# Reviewing a minibinder against Colwellia FagA

The binder covers a mostly helical surface of the FagA protein from Colwellia, where aromatic and aliphatic side chains lie among scattered polar ones. It is a 94-residue minibinder that faces the target with its first, second and fourth helices and a loop. All structures and binding effects described here are computed, and none comes from an experiment.

Target sequence: MYDNENHLQWGLCVIFTYFEIQTTAINSVRQKVRYAEDEDNPQLLSFWLMAEQTLFTASDINVSEDARWQLYQGQFRLLLDAICDNLLSEHWRQLCLDNIYRPLTDLNRISQCEASKKRLRHLWLELNITSQYFHC

Starting binder: MSALKSLTKKFFRPFKQNGQLKIIAKIFSEAILEVYEKLKKKYGNGKISEEDLKELVKEVIKEISDDDDDSEDSVELLSDFFLYFIFALQAAIQ

Predicted starting complex, target first:
Amino acid sequence: MYDNENHLQWGLCVIFTYFEIQTTAINSVRQKVRYAEDEDNPQLLSFWLMAEQTLFTASDINVSEDARWQLYQGQFRLLLDAICDNLLSEHWRQLCLDNIYRPLTDLNRISQCEASKKRLRHLWLELNITSQYFHC
Amino acid sequence: MSALKSLTKKFFRPFKQNGQLKIIAKIFSEAILEVYEKLKKKYGNGKISEEDLKELVKEVIKEISDDDDDSEDSVELLSDFFLYFIFALQAAIQ
Repeated sequence: MYDNENHLQWGLCVIFTYFEIQTTAINSVRQKVRYAEDEDNPQLLSFWLMAEQTLFTASDINVSEDARWQLYQGQFRLLLDAICDNLLSEHWRQLCLDNIYRPLTDLNRISQCEASKKRLRHLWLELNITSQYFHC
Repeated sequence: MSALKSLTKKFFRPFKQNGQLKIIAKIFSEAILEVYEKLKKKYGNGKISEEDLKELVKEVIKEISDDDDDSEDSVELLSDFFLYFIFALQAAIQ
């Protein structure tokens, strides 16, 4: 039995635990945003968006354009789901609506080909339809 | 190991710069306790009890400064605690 295999398995367990803690932490923040579980904190949305970005940049891993697209699209989706959730207060839904342009701006910055531009236009359309219902 | 500590410090440093290190430390501490509960159910307490872990968390949070100096002491402390916890959990499996 080789010592390198045991050392590698131990290293992978440490790395797995490290990312499980990070994932648990970011999911806690996402939960608070999605379900308005900390409405009295006016900084929660900016904190969340910074935490999402810091998690990616701290890894020092080459982040593909597709991975960045998925990150920003996930932020857009979470905010849109909250905006559409009639169980949440109008105040919180409005704050989510005010901030949903941030992931869209990030998507616009990285959408350089026609396929990604088309995907972005579909997200803008979805938002425009949603915001019409919210105000009505 | 040294790479993991560097990664952890890179994660916490922006929060220090924005005066939010104590906030993110509390969020991470809650995540640590949640992961501990999962592992405790599977492997038992190991080297650290839940009560001892909660007390250590309180001391680390008390030591953290959000905004007073250019020193990385608070970032270093939080990063050392995070890694100590990970290694303590791994040892608990045995």

Each variant is made from the best design so far, called the baseline, and compared with it. Replacements are always in the binder.

## 1. V35I and F87R

V35, in helix 2, packs against the target's E20 and I21, and F87, in helix 4, against its V14. Predicted binding is greatly reduced, and no reliable pose emerges. Arginine puts a charge against a hydrophobic partner and isoleucine may crowd its site, but their effects cannot be separated.

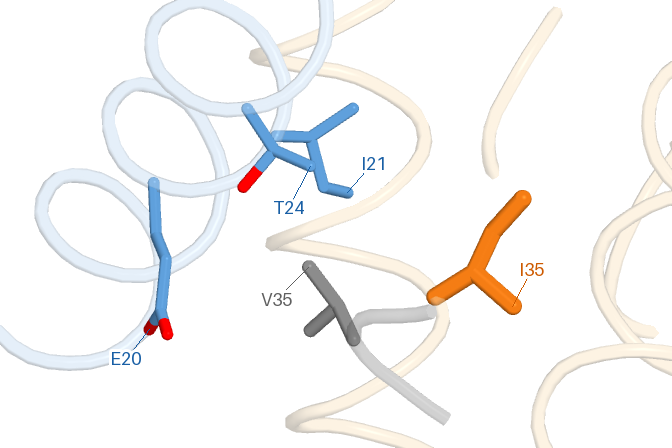
V35I is overlaid on the baseline pose near target E20, I21 and T24, with the old side chain gray, the new one orange and target residues blue. These views use one predicted model apiece and draw its polar contacts as dashes; the discussion ignores those that don't recur across predictions.

## 2. I23V and A31Y

Both positions lie in helix 2, where I23 touches the target's F47 and A31 sits against its I21, T24 and A25. The calculation strongly disfavors the pair and cannot place the binder with confidence. Tyrosine may be too large for the space alanine fills, though the shorter valine could also contribute.

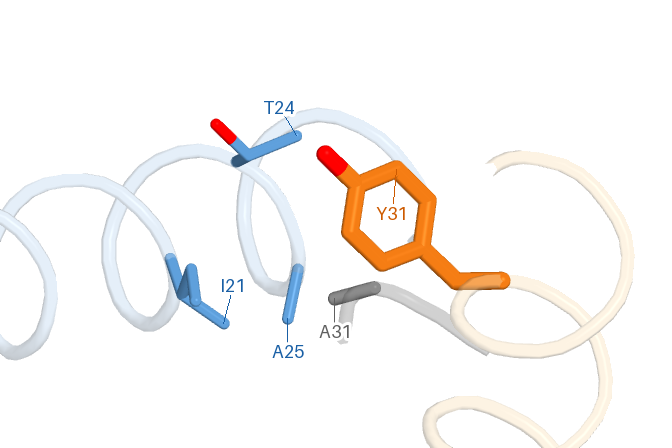
A31Y is shown with target I21, T24 and A25.

## 3. L7M

L7, in helix 1, rests on the target's Y18 and A58. With methionine, predicted binding is essentially unchanged, and the baseline stays. M7 keeps Y18 but loses A58, which suggests that the latter contact matters little.

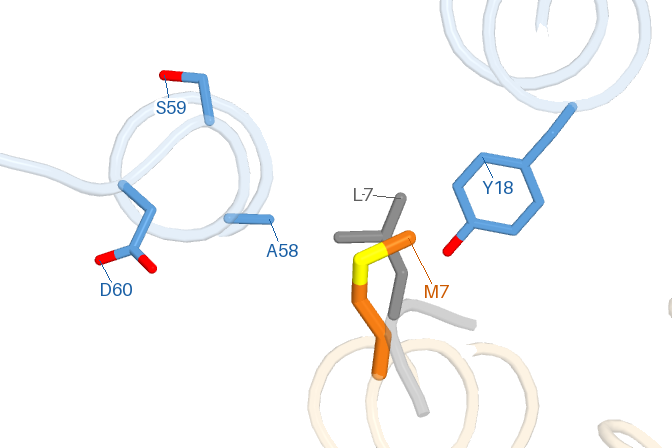
L7M is shown with target Y18, A58, S59 and D60.

## 4. Q20P and F28Y

In helix 2, Q20 lies against the target's F47, while F28 covers its I21, Q22 and A25. This variant scores far below the baseline and has no dependable pose. Proline may disturb the helix, or tyrosine's hydroxyl may be buried without a partner.

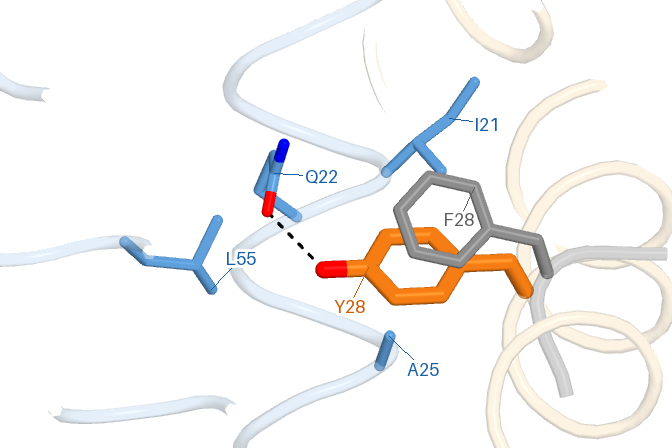
F28Y is shown with target I21, Q22, A25 and L55.

## 5. F11Y and K38I

F11, in helix 1, packs on the target's T54 and L55, and K38, in helix 2, forms a salt bridge with its E20. Predicted affinity falls sharply, leaving the pose uncertain. Isoleucine cannot make the salt bridge, and tyrosine adds polarity to a largely nonpolar contact. Either could be responsible.

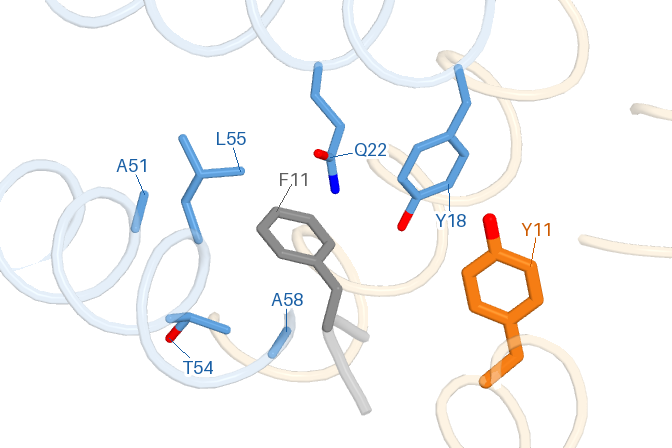
F11Y is overlaid on the baseline pose with target Y18, Q22, A51, T54, L55 and A58.

## 6. L7E and Q20F

L7 contacts the target's Y18 and A58, and Q20 only its F47. Together the replacements are predicted to stabilize the complex, and both enter the baseline.

E7 merely grazes Y18, whereas F20 spreads across the target's Q43, S46, F47 and M50. The binder's I27 also gains a contact with target K32. A ring lying against phenylalanine and methionine is a plausible source of the gain, but neither replacement is tested alone.

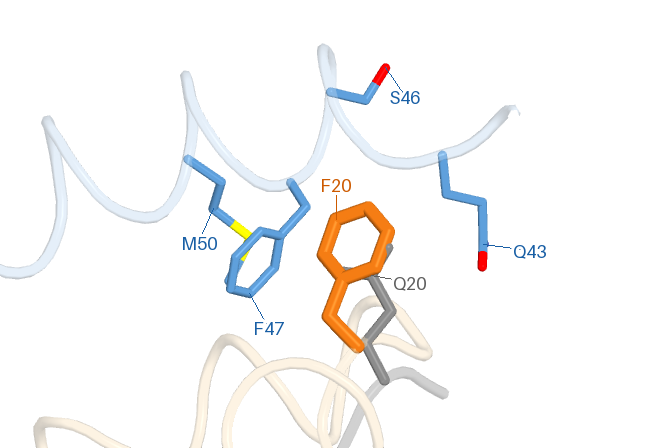
Q20F is shown with target Q43, S46, F47 and M50.

## 7. Q90N

In the new baseline, Q90 of helix 4 packs on the target's W10, C13 and V14 and hydrogen bonds to its T17. The variant scores about level and is not adopted. N90 preserves all these interactions, and the binder's Q94 now meets target W10. The shorter amide seems able to do the same job.

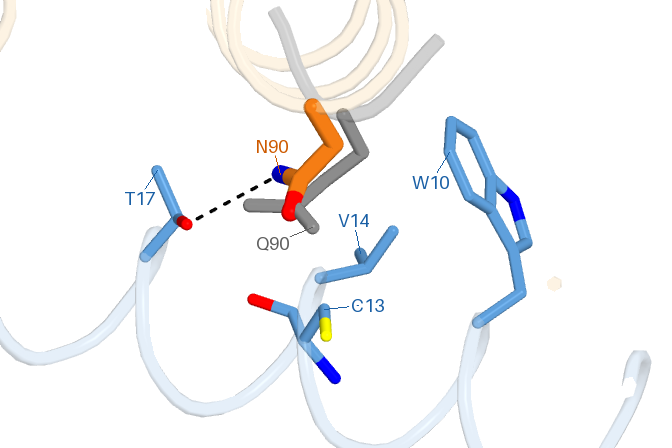
Q90N is shown with target W10, C13, V14 and T17.

## 8. E7D and F11Q

In helix 1, E7 only brushes the target's Y18, while F11 sits on its T54 and L55. Predicted binding is much reduced, and the binder has no trustworthy placement. Losing the ring is the likelier cause, since E7 makes so little contact, although aspartate can also weaken a helix.

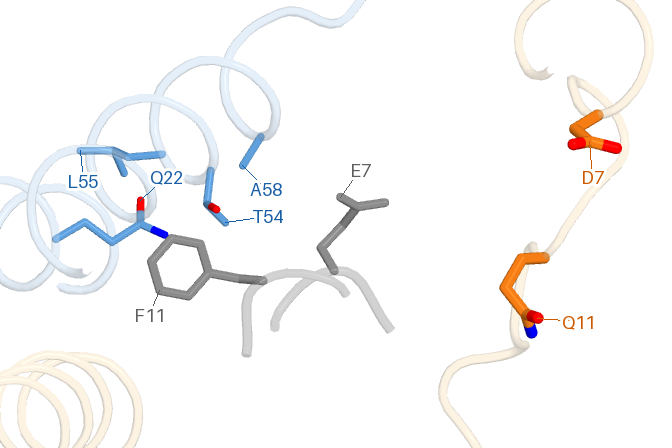
F11Q and E7D are overlaid on the baseline pose with target Q22, T54, L55 and A58.

## 9. F28E

F28 lies over the target's I21, Q22 and A25. Glutamate here is predicted to destabilize the complex severely, and no convincing pose remains. This lone replacement shows that the position matters, probably because it strips away hydrophobic packing and brings a charge against isoleucine and alanine.

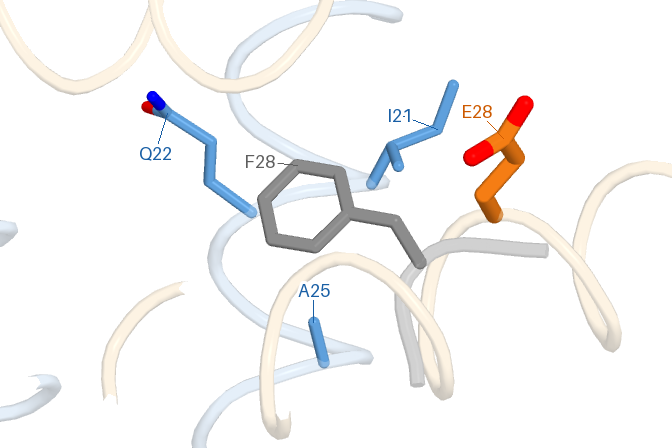
F28E is overlaid on the baseline pose with target I21, Q22 and A25.

## 10. F11N

This variant changes only F11, the partner of the target's T54 and L55. Predicted affinity falls steeply, and the binder's position is unresolved. A small polar amide presumably cannot cover the leucine and the threonine methyl group as a phenyl ring does. The poor results with tyrosine and glutamine agree with a need for a nonpolar side chain, though both came with another replacement.

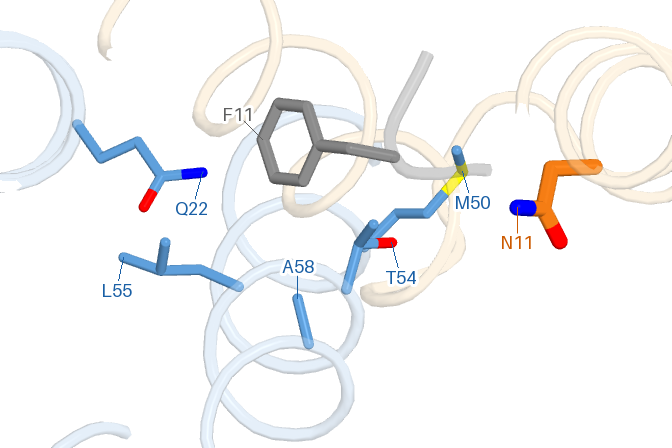
F11N is overlaid on the baseline pose with target Q22, M50, T54, L55 and A58.

## 11. F82V and L89I

In helix 4, F82 packs against the target's Y18 and I21, and L89 makes glancing contact with its T17. The pair is heavily disfavored by the calculation, with no reliable pose. Valine may leave a gap where the ring was, and both new residues are β-branched, which can weaken a helix.

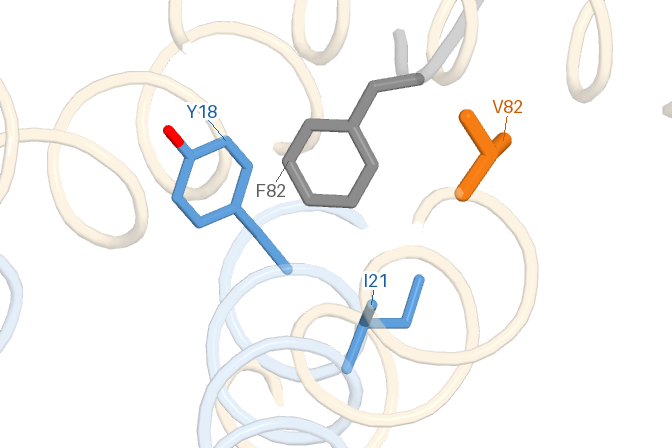
F82V is overlaid on the baseline pose with target Y18 and I21.

## 12. E7K and I27N

E7 skims the target's Y18, while I27, in helix 2, touches its A25, V29, K32 and F47. Predicted binding stays about the same, so neither replacement is kept.

K7 packs on Y18. N27 retains V29, gives up A25 and F47, and hydrogen bonds to K32. The new interactions may offset the lost packing, or both positions may simply be tolerant.

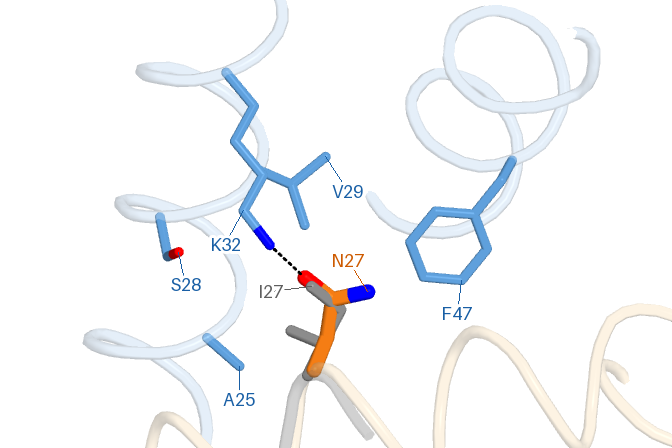
I27N is shown with target A25, S28, V29, K32 and F47.

## 13. F28W

The replacement again concerns F28, which packs on the target's I21, Q22 and A25. Predicted affinity rises, and W28 joins the baseline.

Tryptophan keeps A25, loses I21, reaches the target's F47 and hydrogen bonds to its Q22. Elsewhere, the binder's T8 loses a hydrogen bond to target Y18, and its N18 and F20 lose contact with target M50 and Q43, respectively. The indole probably outweighs these losses by combining a broad nonpolar face with an NH donor. Glutamate has neither, and tyrosine holds its donor in a different place.

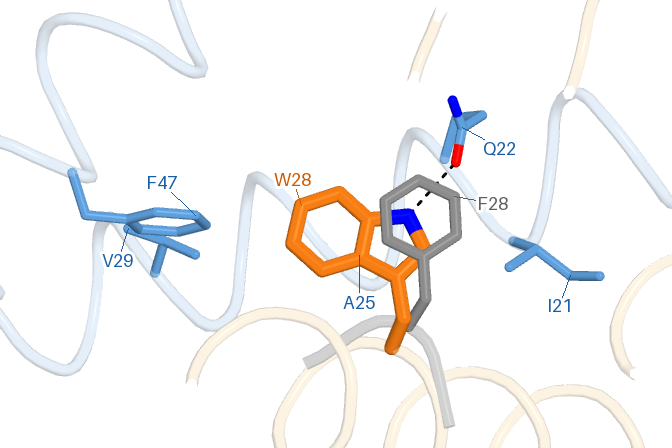
F28W is shown with target I21, Q22, A25, V29 and F47.

## 14. I24T and L53F

I24, in helix 2, packs on the target's F47, while L53, in helix 3, has no consistent contact with the target. The variant scores well below the baseline, a large drop.

The pose shifts, and neither new residue steadily touches the target. The binder's W28 loses both its hydrogen bond to target Q22 and its packing on F47, and its I27 leaves target K32. Threonine may weaken the hydrophobic cluster around F47, or F53 may disturb the binder's own packing.

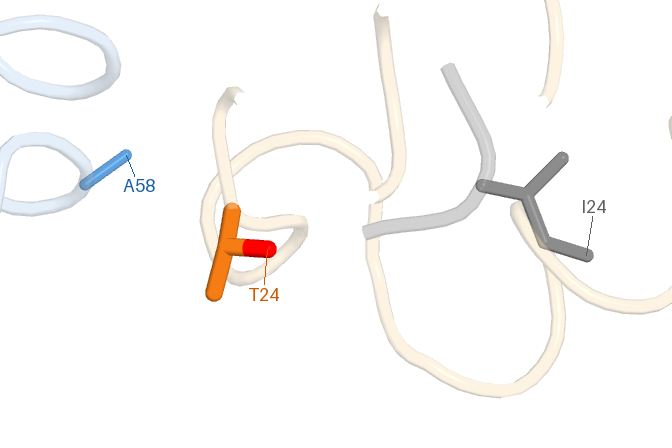
I24T is shown with target A58, with the baseline binder overlaid on the variant's pose.

## 15. W28R and E34K

W28 hydrogen bonds to the target's Q22 and packs on its A25 and F47. Farther along helix 2, E34 touches target T24. The calculation strongly disfavors this variant and finds no credible pose. Arginine can donate hydrogen bonds but lacks the indole's nonpolar face, so the result fits the poor showing of glutamate here. The charge reversal at position 34 may add to the loss.

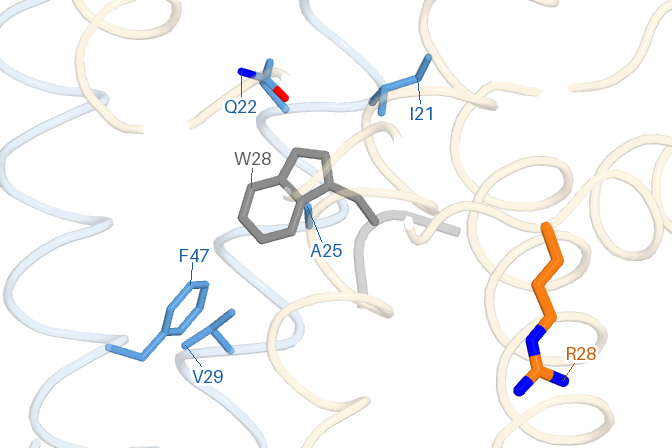
W28R is overlaid on the baseline pose with target I21, Q22, A25, V29 and F47.

## 16. I23M and E30Y

In helix 2, I23 contacts the target's Q43 and F47, and E30 lightly touches its K32. Predicted binding is greatly reduced.

The binder takes a different pose. M23 lies on the target's F47, M50, A51 and T54, while Y30 packs on its V29, K32, L44 and F47 and hydrogen bonds to its D38. These contacts look reasonable and do not explain the loss. The rearrangement may cost more than they supply.

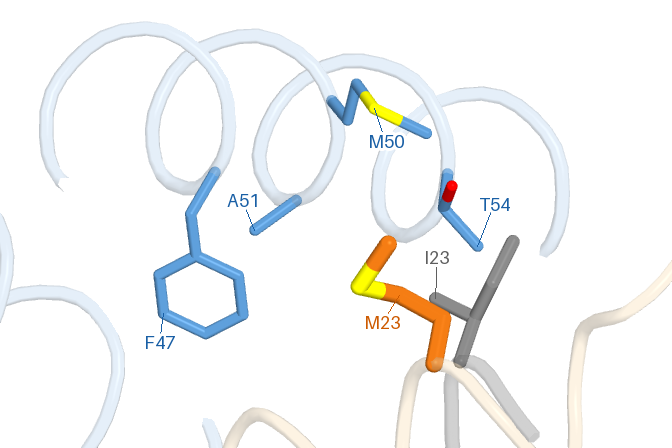
I23M is shown with target F47, M50, A51 and T54, with the baseline binder overlaid on the variant's pose.

## The resulting design

The best design is variant 13, which carries L7E, Q20F and F28W. It scores far above the starting binder, and its interface is predicted with confidence.

Final binder: MSALKSETKKFFRPFKQNGFLKIIAKIWSEAILEVYEKLKKKYGNGKISEEDLKELVKEVIKEISDDDDDSEDSVELLSDFFLYFIFALQAAIQ

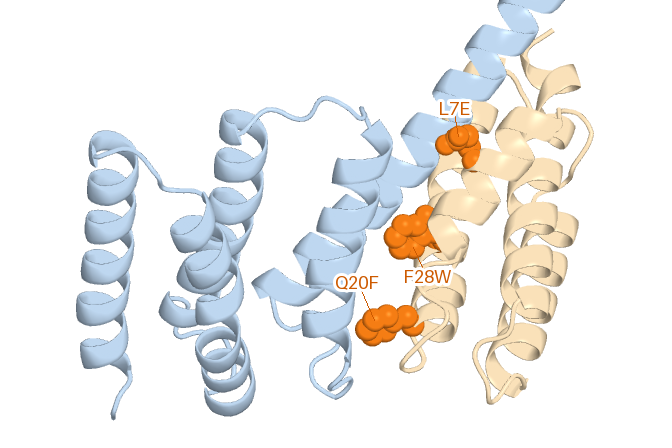
The final complex has the target in pale blue, the binder in pale orange and the side chains that differ from the start as orange spheres.

## What the predictions favor against FagA

The predictions favor aromatic side chains over the target's hydrophobic patches. The clearest evidence is at binder position 28, where tryptophan spans target A25 and F47 and hydrogen bonds to Q22, and at position 11, where phenylalanine covers target T54 and L55. Phenylalanine at 20, against target S46, F47 and M50, also appears favorable, though it arrives together with L7E.

Other contacts are worth keeping on weaker evidence, since they are changed only in pairs or not at all. The binder's F15, I23 and I24 surround target F47, and its small A31 fits against target T24 and A25. Its I32, V35, F82, F85, I86 and F87 supply nonpolar cover along target V14, Y18 and I21, while its K38 pairs with target E20.

Binder position 7 appears permissive, 90 accepts either amide, and 27 tolerates asparagine alongside K7. The calculations argue against a small polar residue at 11 or a charge at 28. They also caution against added contacts that come with a displaced binder.